Mutating a minibinder against a CheY-like chemotaxis protein

A tryptophan on a helix lined with arginines is the most distinctive residue of this site on a CheY-like chemotaxis protein from Povalibacter.

Target sequence: MKVLIIDDHAPTRALISTWIRSLATEVREISNGRDGLSVCATFKPDIVTLDLRMRLMDGFDTLQALRAQYPDLHVVIVTQADFPDLRRKAAELGAAFFIPKDELRMLRWYLERELQRRSASVG

Starting 93-residue minibinder: MNKEELVERFAELKPLEQPREKKEVAEALLEAGGFSERVRERLLGAVAVLKDPVKLLEETGDPKGYYSPRAQSDIREDFEELKEELREELAAA

Structure prediction before any mutation:
Amino acid sequence: MKVLIIDDHAPTRALISTWIRSLATEVREISNGRDGLSVCATFKPDIVTLDLRMRLMDGFDTLQALRAQYPDLHVVIVTQADFPDLRRKAAELGAAFFIPKDELRMLRWYLERELQRRSASVG
Amino acid sequence: MNKEELVERFAELKPLEQPREKKEVAEALLEAGGFSERVRERLLGAVAVLKDPVKLLEETGDPKGYYSPRAQSDIREDFEELKEELREELAAA
């Protein structure tokens, strides 16, 4: 399972990677939405973790573009921007899940379930 | 409440409708112990996952409106799988 991490804060990208590395065959880190969108064409991730609070491109714009361009891609929000309205908007735009950055065990949980589901489907 | 009763209570509770009680029962199962490491890790994940709808229930009164239909299905399926694993470990004990 290949994972792309899109977050403009390097310590956060490293922390996310630490929680999920044992579940992924390859992890790639990108610091902005534009480069993340571009790299999806060649890296072909199974899951993207996406921060909503990025300085250069609105995380919602990135989510919307990923969903339009890669409809089979699971985009999981991992963000400190934890307000009910943002959760609702992310869900409406097609995010697979919403995870607060202080609950990264939820991200590991999500990836474990996806790994199991993919193994059962392929099997 | 003994371990068997906790497992059945966990099975009855719905994660998006009764997240607080379901989280408390999951925590009680962790405290009771005696499950495999795999099931223990899944219980820890369940507790972490349930914090979110508990917060949303307290803040908004209805957590479901904050999850896509797919996310709701994924959560419910995972808790159904965990329920079956808990029952299997009780039967094997």
């Amino acid at each position: 399972m290949k994972v792309l991490i899109i977050d403009d804060h390097a310590p956060t990208r490293a922390l996310i990677s630490t929680w999920i590395r044992s579940l992924a065959t390859e992890v790639r880190e990108i610091s902005n939405g534009r480069d993340g969108l571009s790299v999806c064409a060649t890296f072909k991730p199974d899951i993207v973790t996406l921060d909503l609070r990025m300085r250069l491109m609105d995380g919602f714009d990135t989510l919307q573009a990923l969903r339009a361009q890669y409809p089979d891609l699971h985009v999981v929000i991992v963000t400190q921007a934890d307000f009910p309205d943002l959760r609702r908007k992310a869900a409406e735009l097609g995010a697979a899940f919403f995870i607060p950055k202080d609950e990264l065990r939820m991200l590991r949980w999500y990836l474990e379930r996806e790994l199991q589901r993919r193994s059962a489907s392929v099997g | 409440m003994n371990k068997e009763e906790l497992v059945e209570r966990f099975a009855e509770l719905k994660p998006l409708e009764q997240p607080r009680e379901k989280k408390e029962v999951a925590e009680a199962l962790l405290e009771a112990g005696g499950f495999s490491e795999r099931v223990r890790e899944r219980l820890l994940g369940a507790v972490a996952v349930l914090k979110d709808p508990v917060k949303l229930l307290e803040e908004t009164g209805d957590p479901k409106g904050y999850y896509s239909p797919r996310a709701q299905s994924d959560i419910r399926e995972d808790f159904e799988e965990l329920k079956e694993e808990l029952r299997e470990e009780l039967a094997a004990a």

Every structure and binding effect here was computed by a prediction model, not measured. Initially, the binder's third and fourth helices met target W109, while the loop between them reached target P84, R87, R88 and F97. Each candidate was made from the template, meaning the best binder so far.

1. Y67→R and D78→N replaced a tyrosine lying against target F97 and an aspartate that hydrogen-bonded to target W109 and paired with R113. Predicted binding was reduced. The model could not place this candidate reliably, so its contacts offered no explanation.

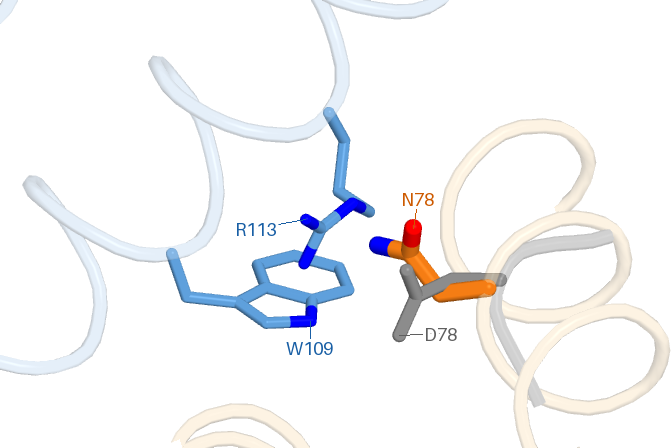
D78→N overlaid on the earlier pose near target W109 and R113, with the old side chain gray, the new orange and target residues blue. Dashes in these pictures mark polar contacts in a single prediction; the description keeps to bonds found in a majority of the models.

2. S68→P changed a loop serine that grazed target A91, A95 and A96. Predicted affinity rose, and this became the template. The proline rested on target F97, probably adding nonpolar contact while stiffening the loop.

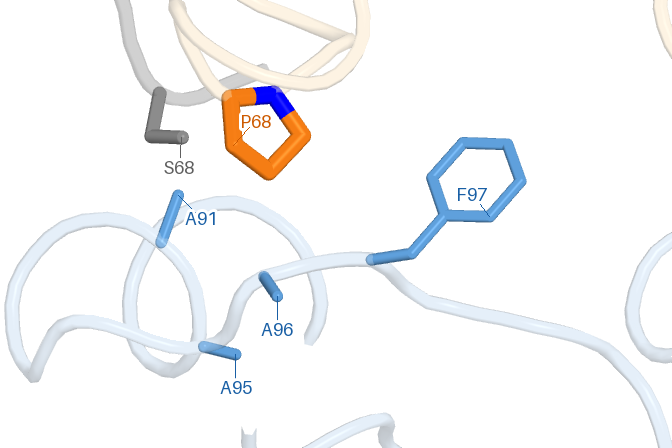
S68→P with target A91, A95, A96 and F97.

3. F10→W and L56→I altered a first-helix residue without lasting target contact and a leucine that brushed target R87. Predicted binding improved, and both were kept. Neither made new contacts, but binder E59 gained a salt bridge to target R87, and binder Y66 reached target M106 and the F98 backbone. The benefit may have been indirect and cannot be assigned to either mutation.

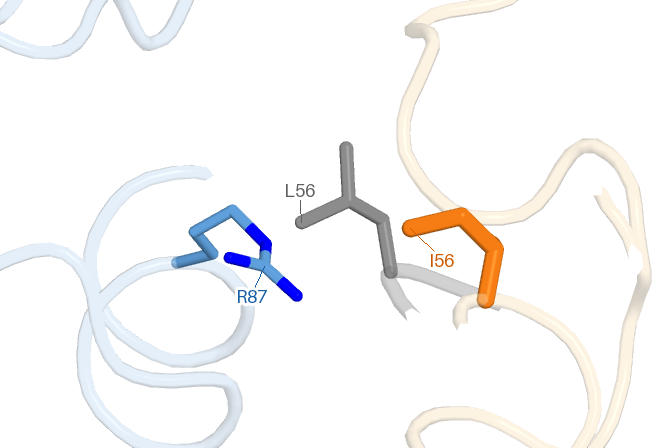
L56→I beside target R87.

4. D52→F replaced a third-helix aspartate that by now had no stable target partner. The candidate was inferior by the score. The ring lay against target R87, but binder Y66 lost its hold on that arginine and the target F98 backbone, suggesting that the two aromatics competed.

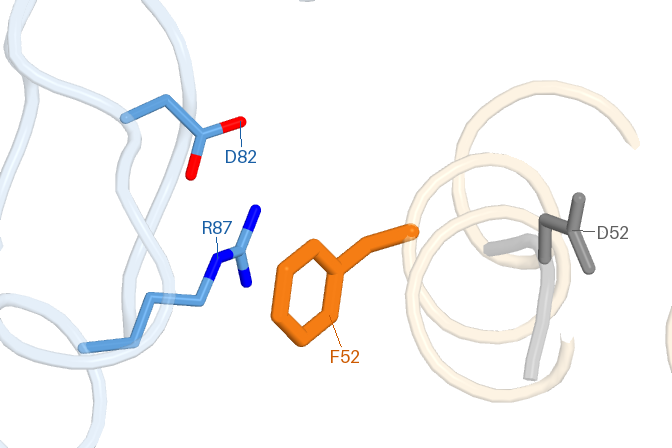
D52→F near target D82 and R87, with the old binder overlaid on the new pose.

5. D52→F was combined with Y66→Q, removing a loop tyrosine that touched target R87, F97, M106 and the F98 backbone. Predicted affinity rose, and both were carried forward. In a shifted pose, F52 met target R87 and F98, while Q66 touched target P84 and R88 and hydrogen-bonded to R87. The binder's K64 backbone also bonded to target R88. Only the glutamine distinguished this from candidate 4, so its slimmer, polar side chain plausibly let F52 settle in.

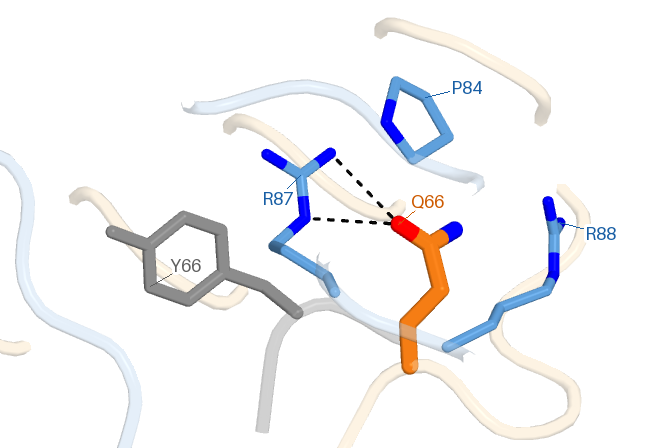
Y66→Q near target P84, R87 and R88, with the old binder overlaid on the new pose.

6. G65→K and Y67→I changed two loop residues in light contact with target A91, the glycine also skimming R87 and R88. Predicted binding was reduced. K65 found no lasting partner, I67 only grazed target F97, and the binder's K64 backbone bond disappeared. The target arginines may have repelled the lysine.

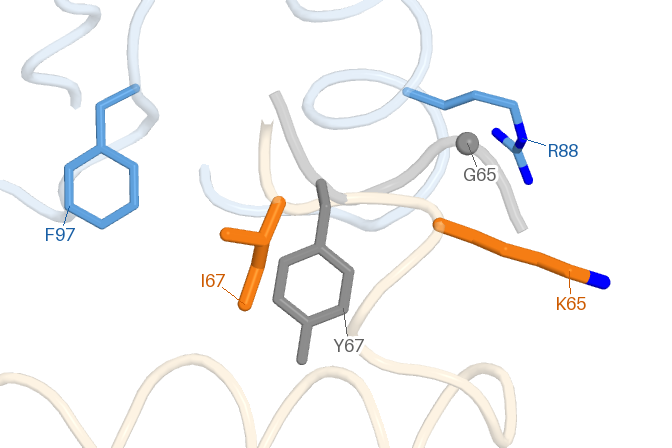
G65→K and Y67→I with target R88 and F97.

7. G65→K came with A71→G, which removed a fourth-helix methyl group resting on target F97. Predicted affinity fell sharply. K65 again lacked a partner, G71 scarcely reached target A96 and F97, and binder K64 and Q66 let go of target R88. This pair alone could not show which mutation was responsible.

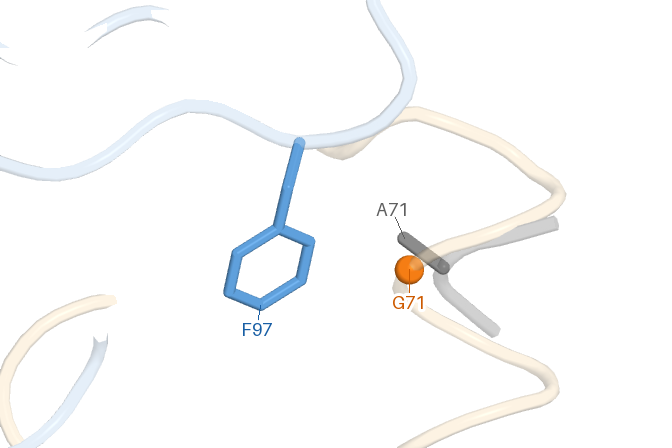
A71→G beside target F97.

8. P68→F and D78→S replaced the proline on target A96 and F97 and the aspartate holding target W109 and R113. Predicted binding was essentially unchanged, and the template stayed. F68 spread across target R87, A91, A95, F97 and F98, whereas S78 touched W109 without the former hydrogen bond or salt bridge. A gain and a loss may have cancelled.

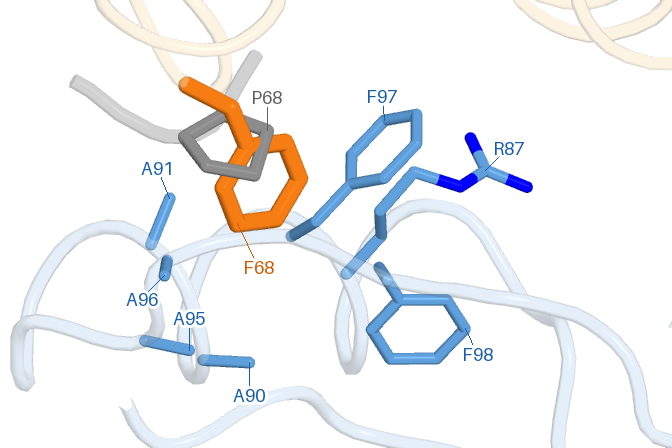
P68→F among target R87, A91, A95, A96, F97 and F98.

9. F52→V and I56→L exchanged the ring on target R87 and F98 and an isoleucine just touching R87. The result was far inferior by the score. V52 met target M106 instead, L56 remained marginal, and the binder loop lost hydrogen bonds to target R87 and R88. Valine was probably too short to stand in for the ring, though it was not tested alone.

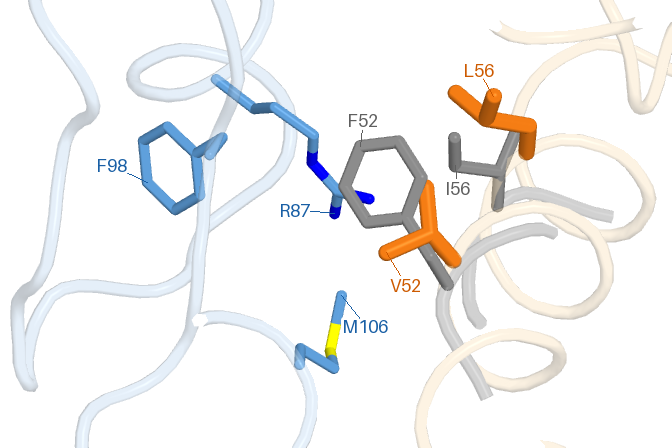
F52→V and I56→L with target R87, F98 and M106.

10. L44→A and P69→A trimmed a third-helix leucine against target R105 and a loop proline at the edge of target A91 and A95. Predicted affinity held about level, and neither was adopted. A44 still reached R105 and A69 still brushed A95, suggesting that neither larger side chain was essential.

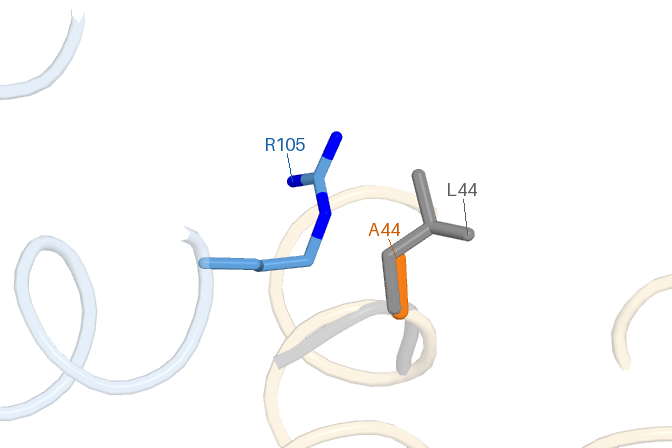
L44→A beside target R105.

11. G65→K was tried alone, at the glycine bordering target R87, R88 and A91. Predicted binding was greatly reduced. The lysine made no lasting contact, the binder's K64 backbone bond broke, and binder P68 left target A96 and F97. A positive charge beside two arginines likely displaced the loop, which could also account for candidates 6 and 7.

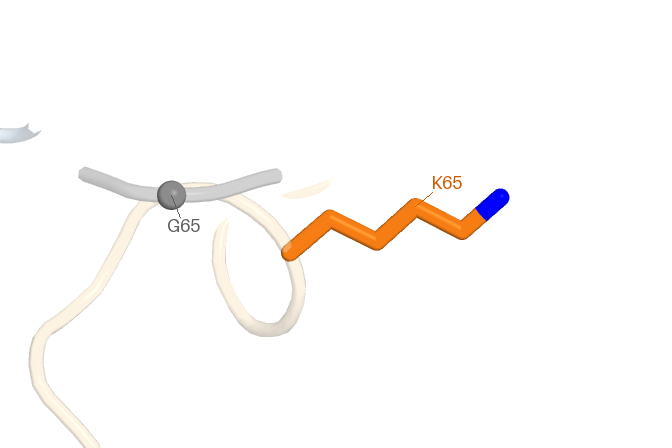
G65→K, with the old binder overlaid on the new pose.

12. P53→A and A71→G replaced a third-helix proline with no regular target contact and the alanine on target F97. This candidate was superior by the score and became the template. A53 stayed off the target and G71 only grazed F97, but binder F52 gained target P100 and M106, and binder I56 closed onto target R87. Removing a helical proline may have seated these neighbours better, although neither mutation was isolated.

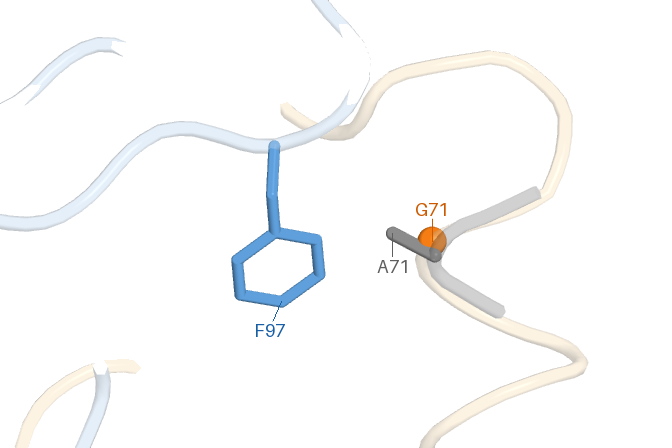
A71→G next to target F97.

13. L44→K and Q66→Y changed the leucine on target R105 and the glutamine, which now hydrogen-bonded to both target R87 and the P84 backbone. Predicted affinity fell steeply. K44 put a positive charge against R105, while Y66 traded both bonds for one to the target F98 backbone. Either change could have hurt.

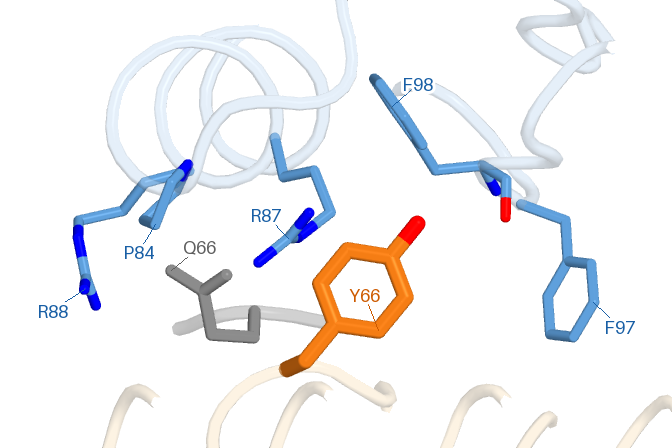
Q66→Y with target P84, R87, R88, F97 and F98.

14. T60→Q and D74→E lengthened a third-helix threonine on target P84 and a fourth-helix aspartate paired with target R117. Predicted binding was reduced. Q60 kept P84, and E74 bridged to both target R113 and R117. Binder I56 slipped off target R87, but the contacts did not clearly explain the decline.

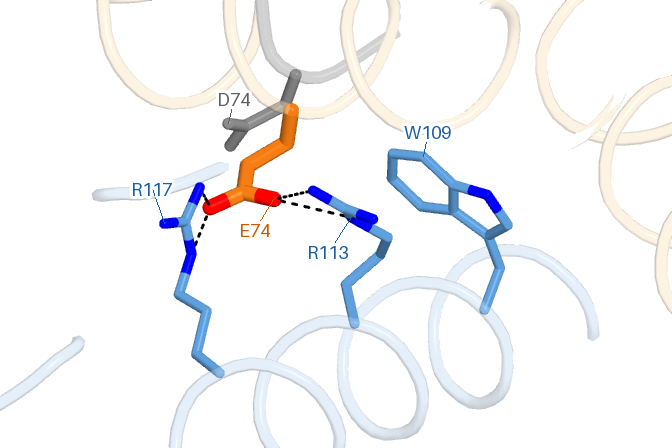
D74→E with target W109, R113 and R117.

15. Q66→M removed the amide bonded to target R87 and the P84 backbone. By the score, this was far inferior. Methionine touched R87 but made neither bond, and binder P68 lost target F97. Since the two side chains are similar in size, the polar tip appeared to be what mattered.

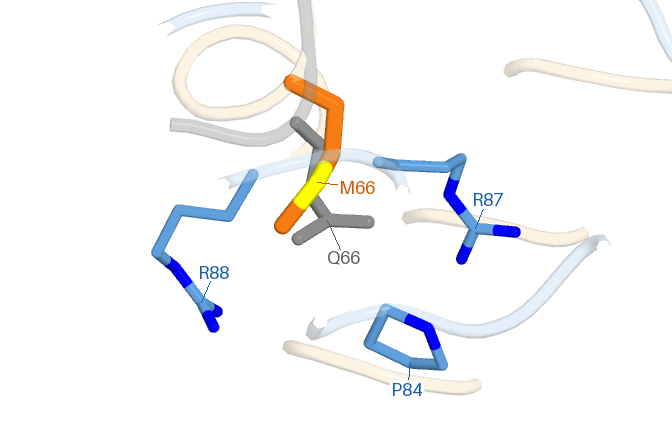
Q66→M with target P84, R87 and R88.

16. Q66→H and D78→N altered that same glutamine and the aspartate on target W109 and R113. A large fall in predicted affinity followed. H66 kept a hydrogen bond to target R87 but not to P84, and N78 bonded to the W109 backbone while giving up the salt bridge. Both losses may have contributed.

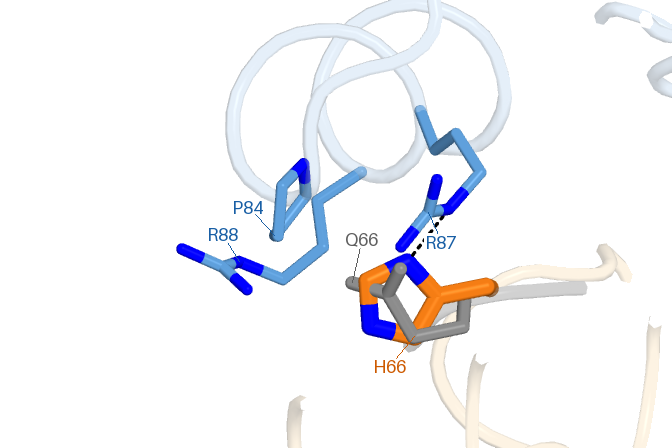
Q66→H with target P84, R87 and R88.

17. G65→Q added a side chain where glycine skimmed target R87, R88 and A91. Predicted binding was about unchanged, so the template stood. Q65 leaned on R88, which suggested that lysine's problem here had been charge more than bulk.

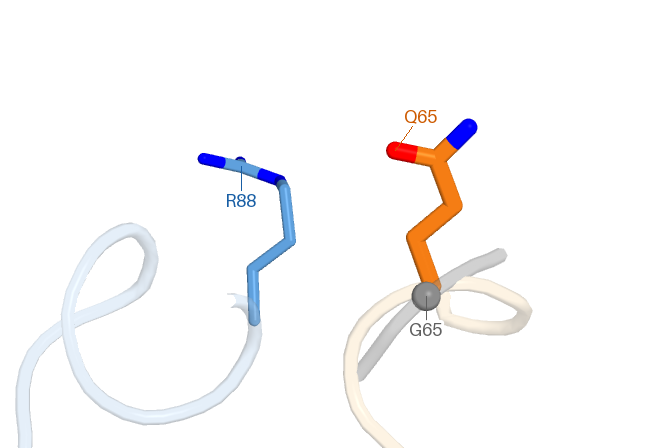
G65→Q beside target R88.

18. Y67→R and R70→A replaced a tyrosine lightly touching target A91 and a fourth-helix arginine near the like-charged target R117. Predicted binding was sharply reduced, and no dependable pose emerged. Candidate 1 shared Y67→R and also lacked one, hinting that positive charge suited this loop poorly, though the mutation was never tried alone.

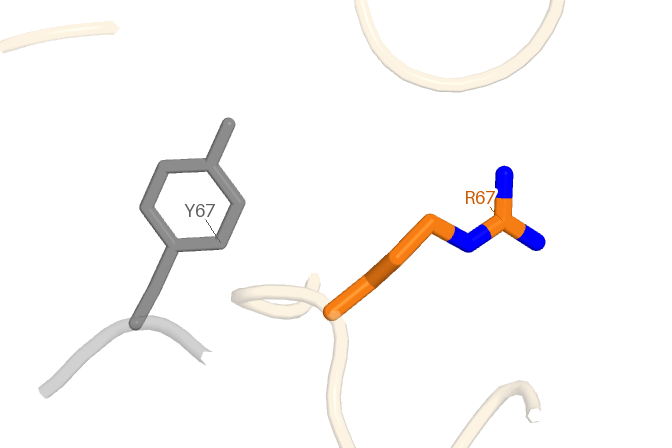
Y67→R overlaid on the earlier pose.

19. E59→M and Q66→M changed two residues lying on target P84 and holding R87, by a salt bridge and a hydrogen bond respectively. Predicted affinity fell a long way. Both methionines touched P84, but the polar links were gone. Given candidate 15, Q66→M could have sufficed.

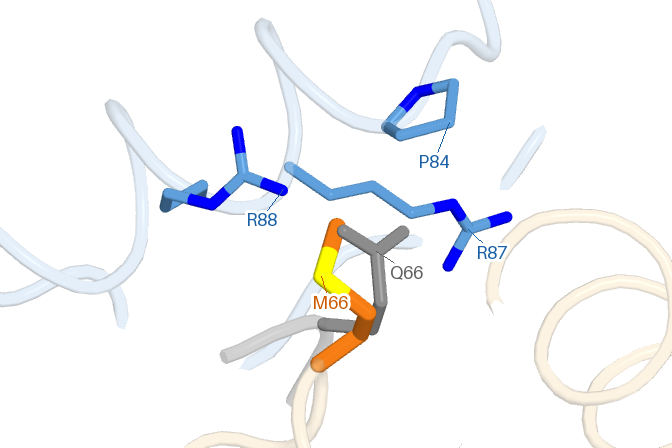
Q66→M near target P84, R87 and R88.

Candidate 12 was the best overall, carrying F10→W, D52→F, P53→A, L56→I, Y66→Q, S68→P and A71→G. It was far superior to the start by the score, with a confidently predicted interface.

Final sequence: MNKEELVERWAELKPLEQPREKKEVAEALLEAGGFSERVRERLLGAVAVLKFAVKILEETGDPKGQYPPRGQSDIREDFEELKEELREELAAA

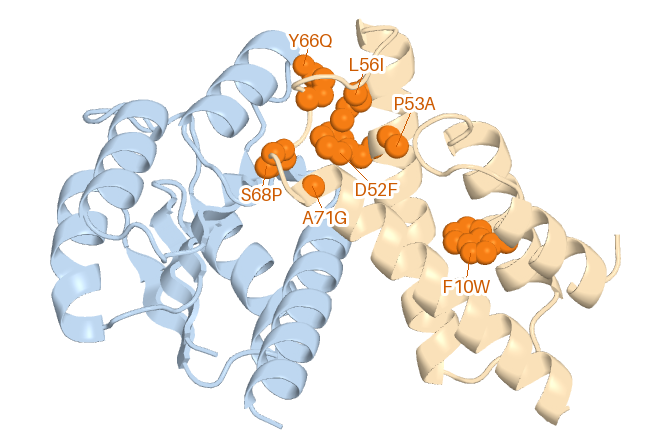
The final complex, with the target pale blue, the binder pale orange and side chains that differ from the start as orange spheres.

The predictions favored a binder that surrounded target R87 with both polar and nonpolar partners. The clearest preference was glutamine at binder position 66, hydrogen-bonding to R87 and the target P84 backbone. Alongside that glutamine, phenylalanine at 52 covered target R87, P100 and M106, supported by binder I56 and an acid at 59. Proline at binder 68 suited the nonpolar patch of target A95, A96 and F97.

Target W109 was held by nonpolar binder V49 and I75 and a hydrogen bond from D78. Binder acids at 41, 74, 77 and 78 paired with target R105, R113 and R117, while binder K51 and K55 met target E103 and D82, although none of these positions was tested singly.

The predictions disfavored lysine at 65, methionine at 66, and tyrosine at 66 together with F52. Less certainly, because they came in paired mutations, arginine at 67, lysine at 44, histidine at 66 and valine at 52 also looked worth avoiding.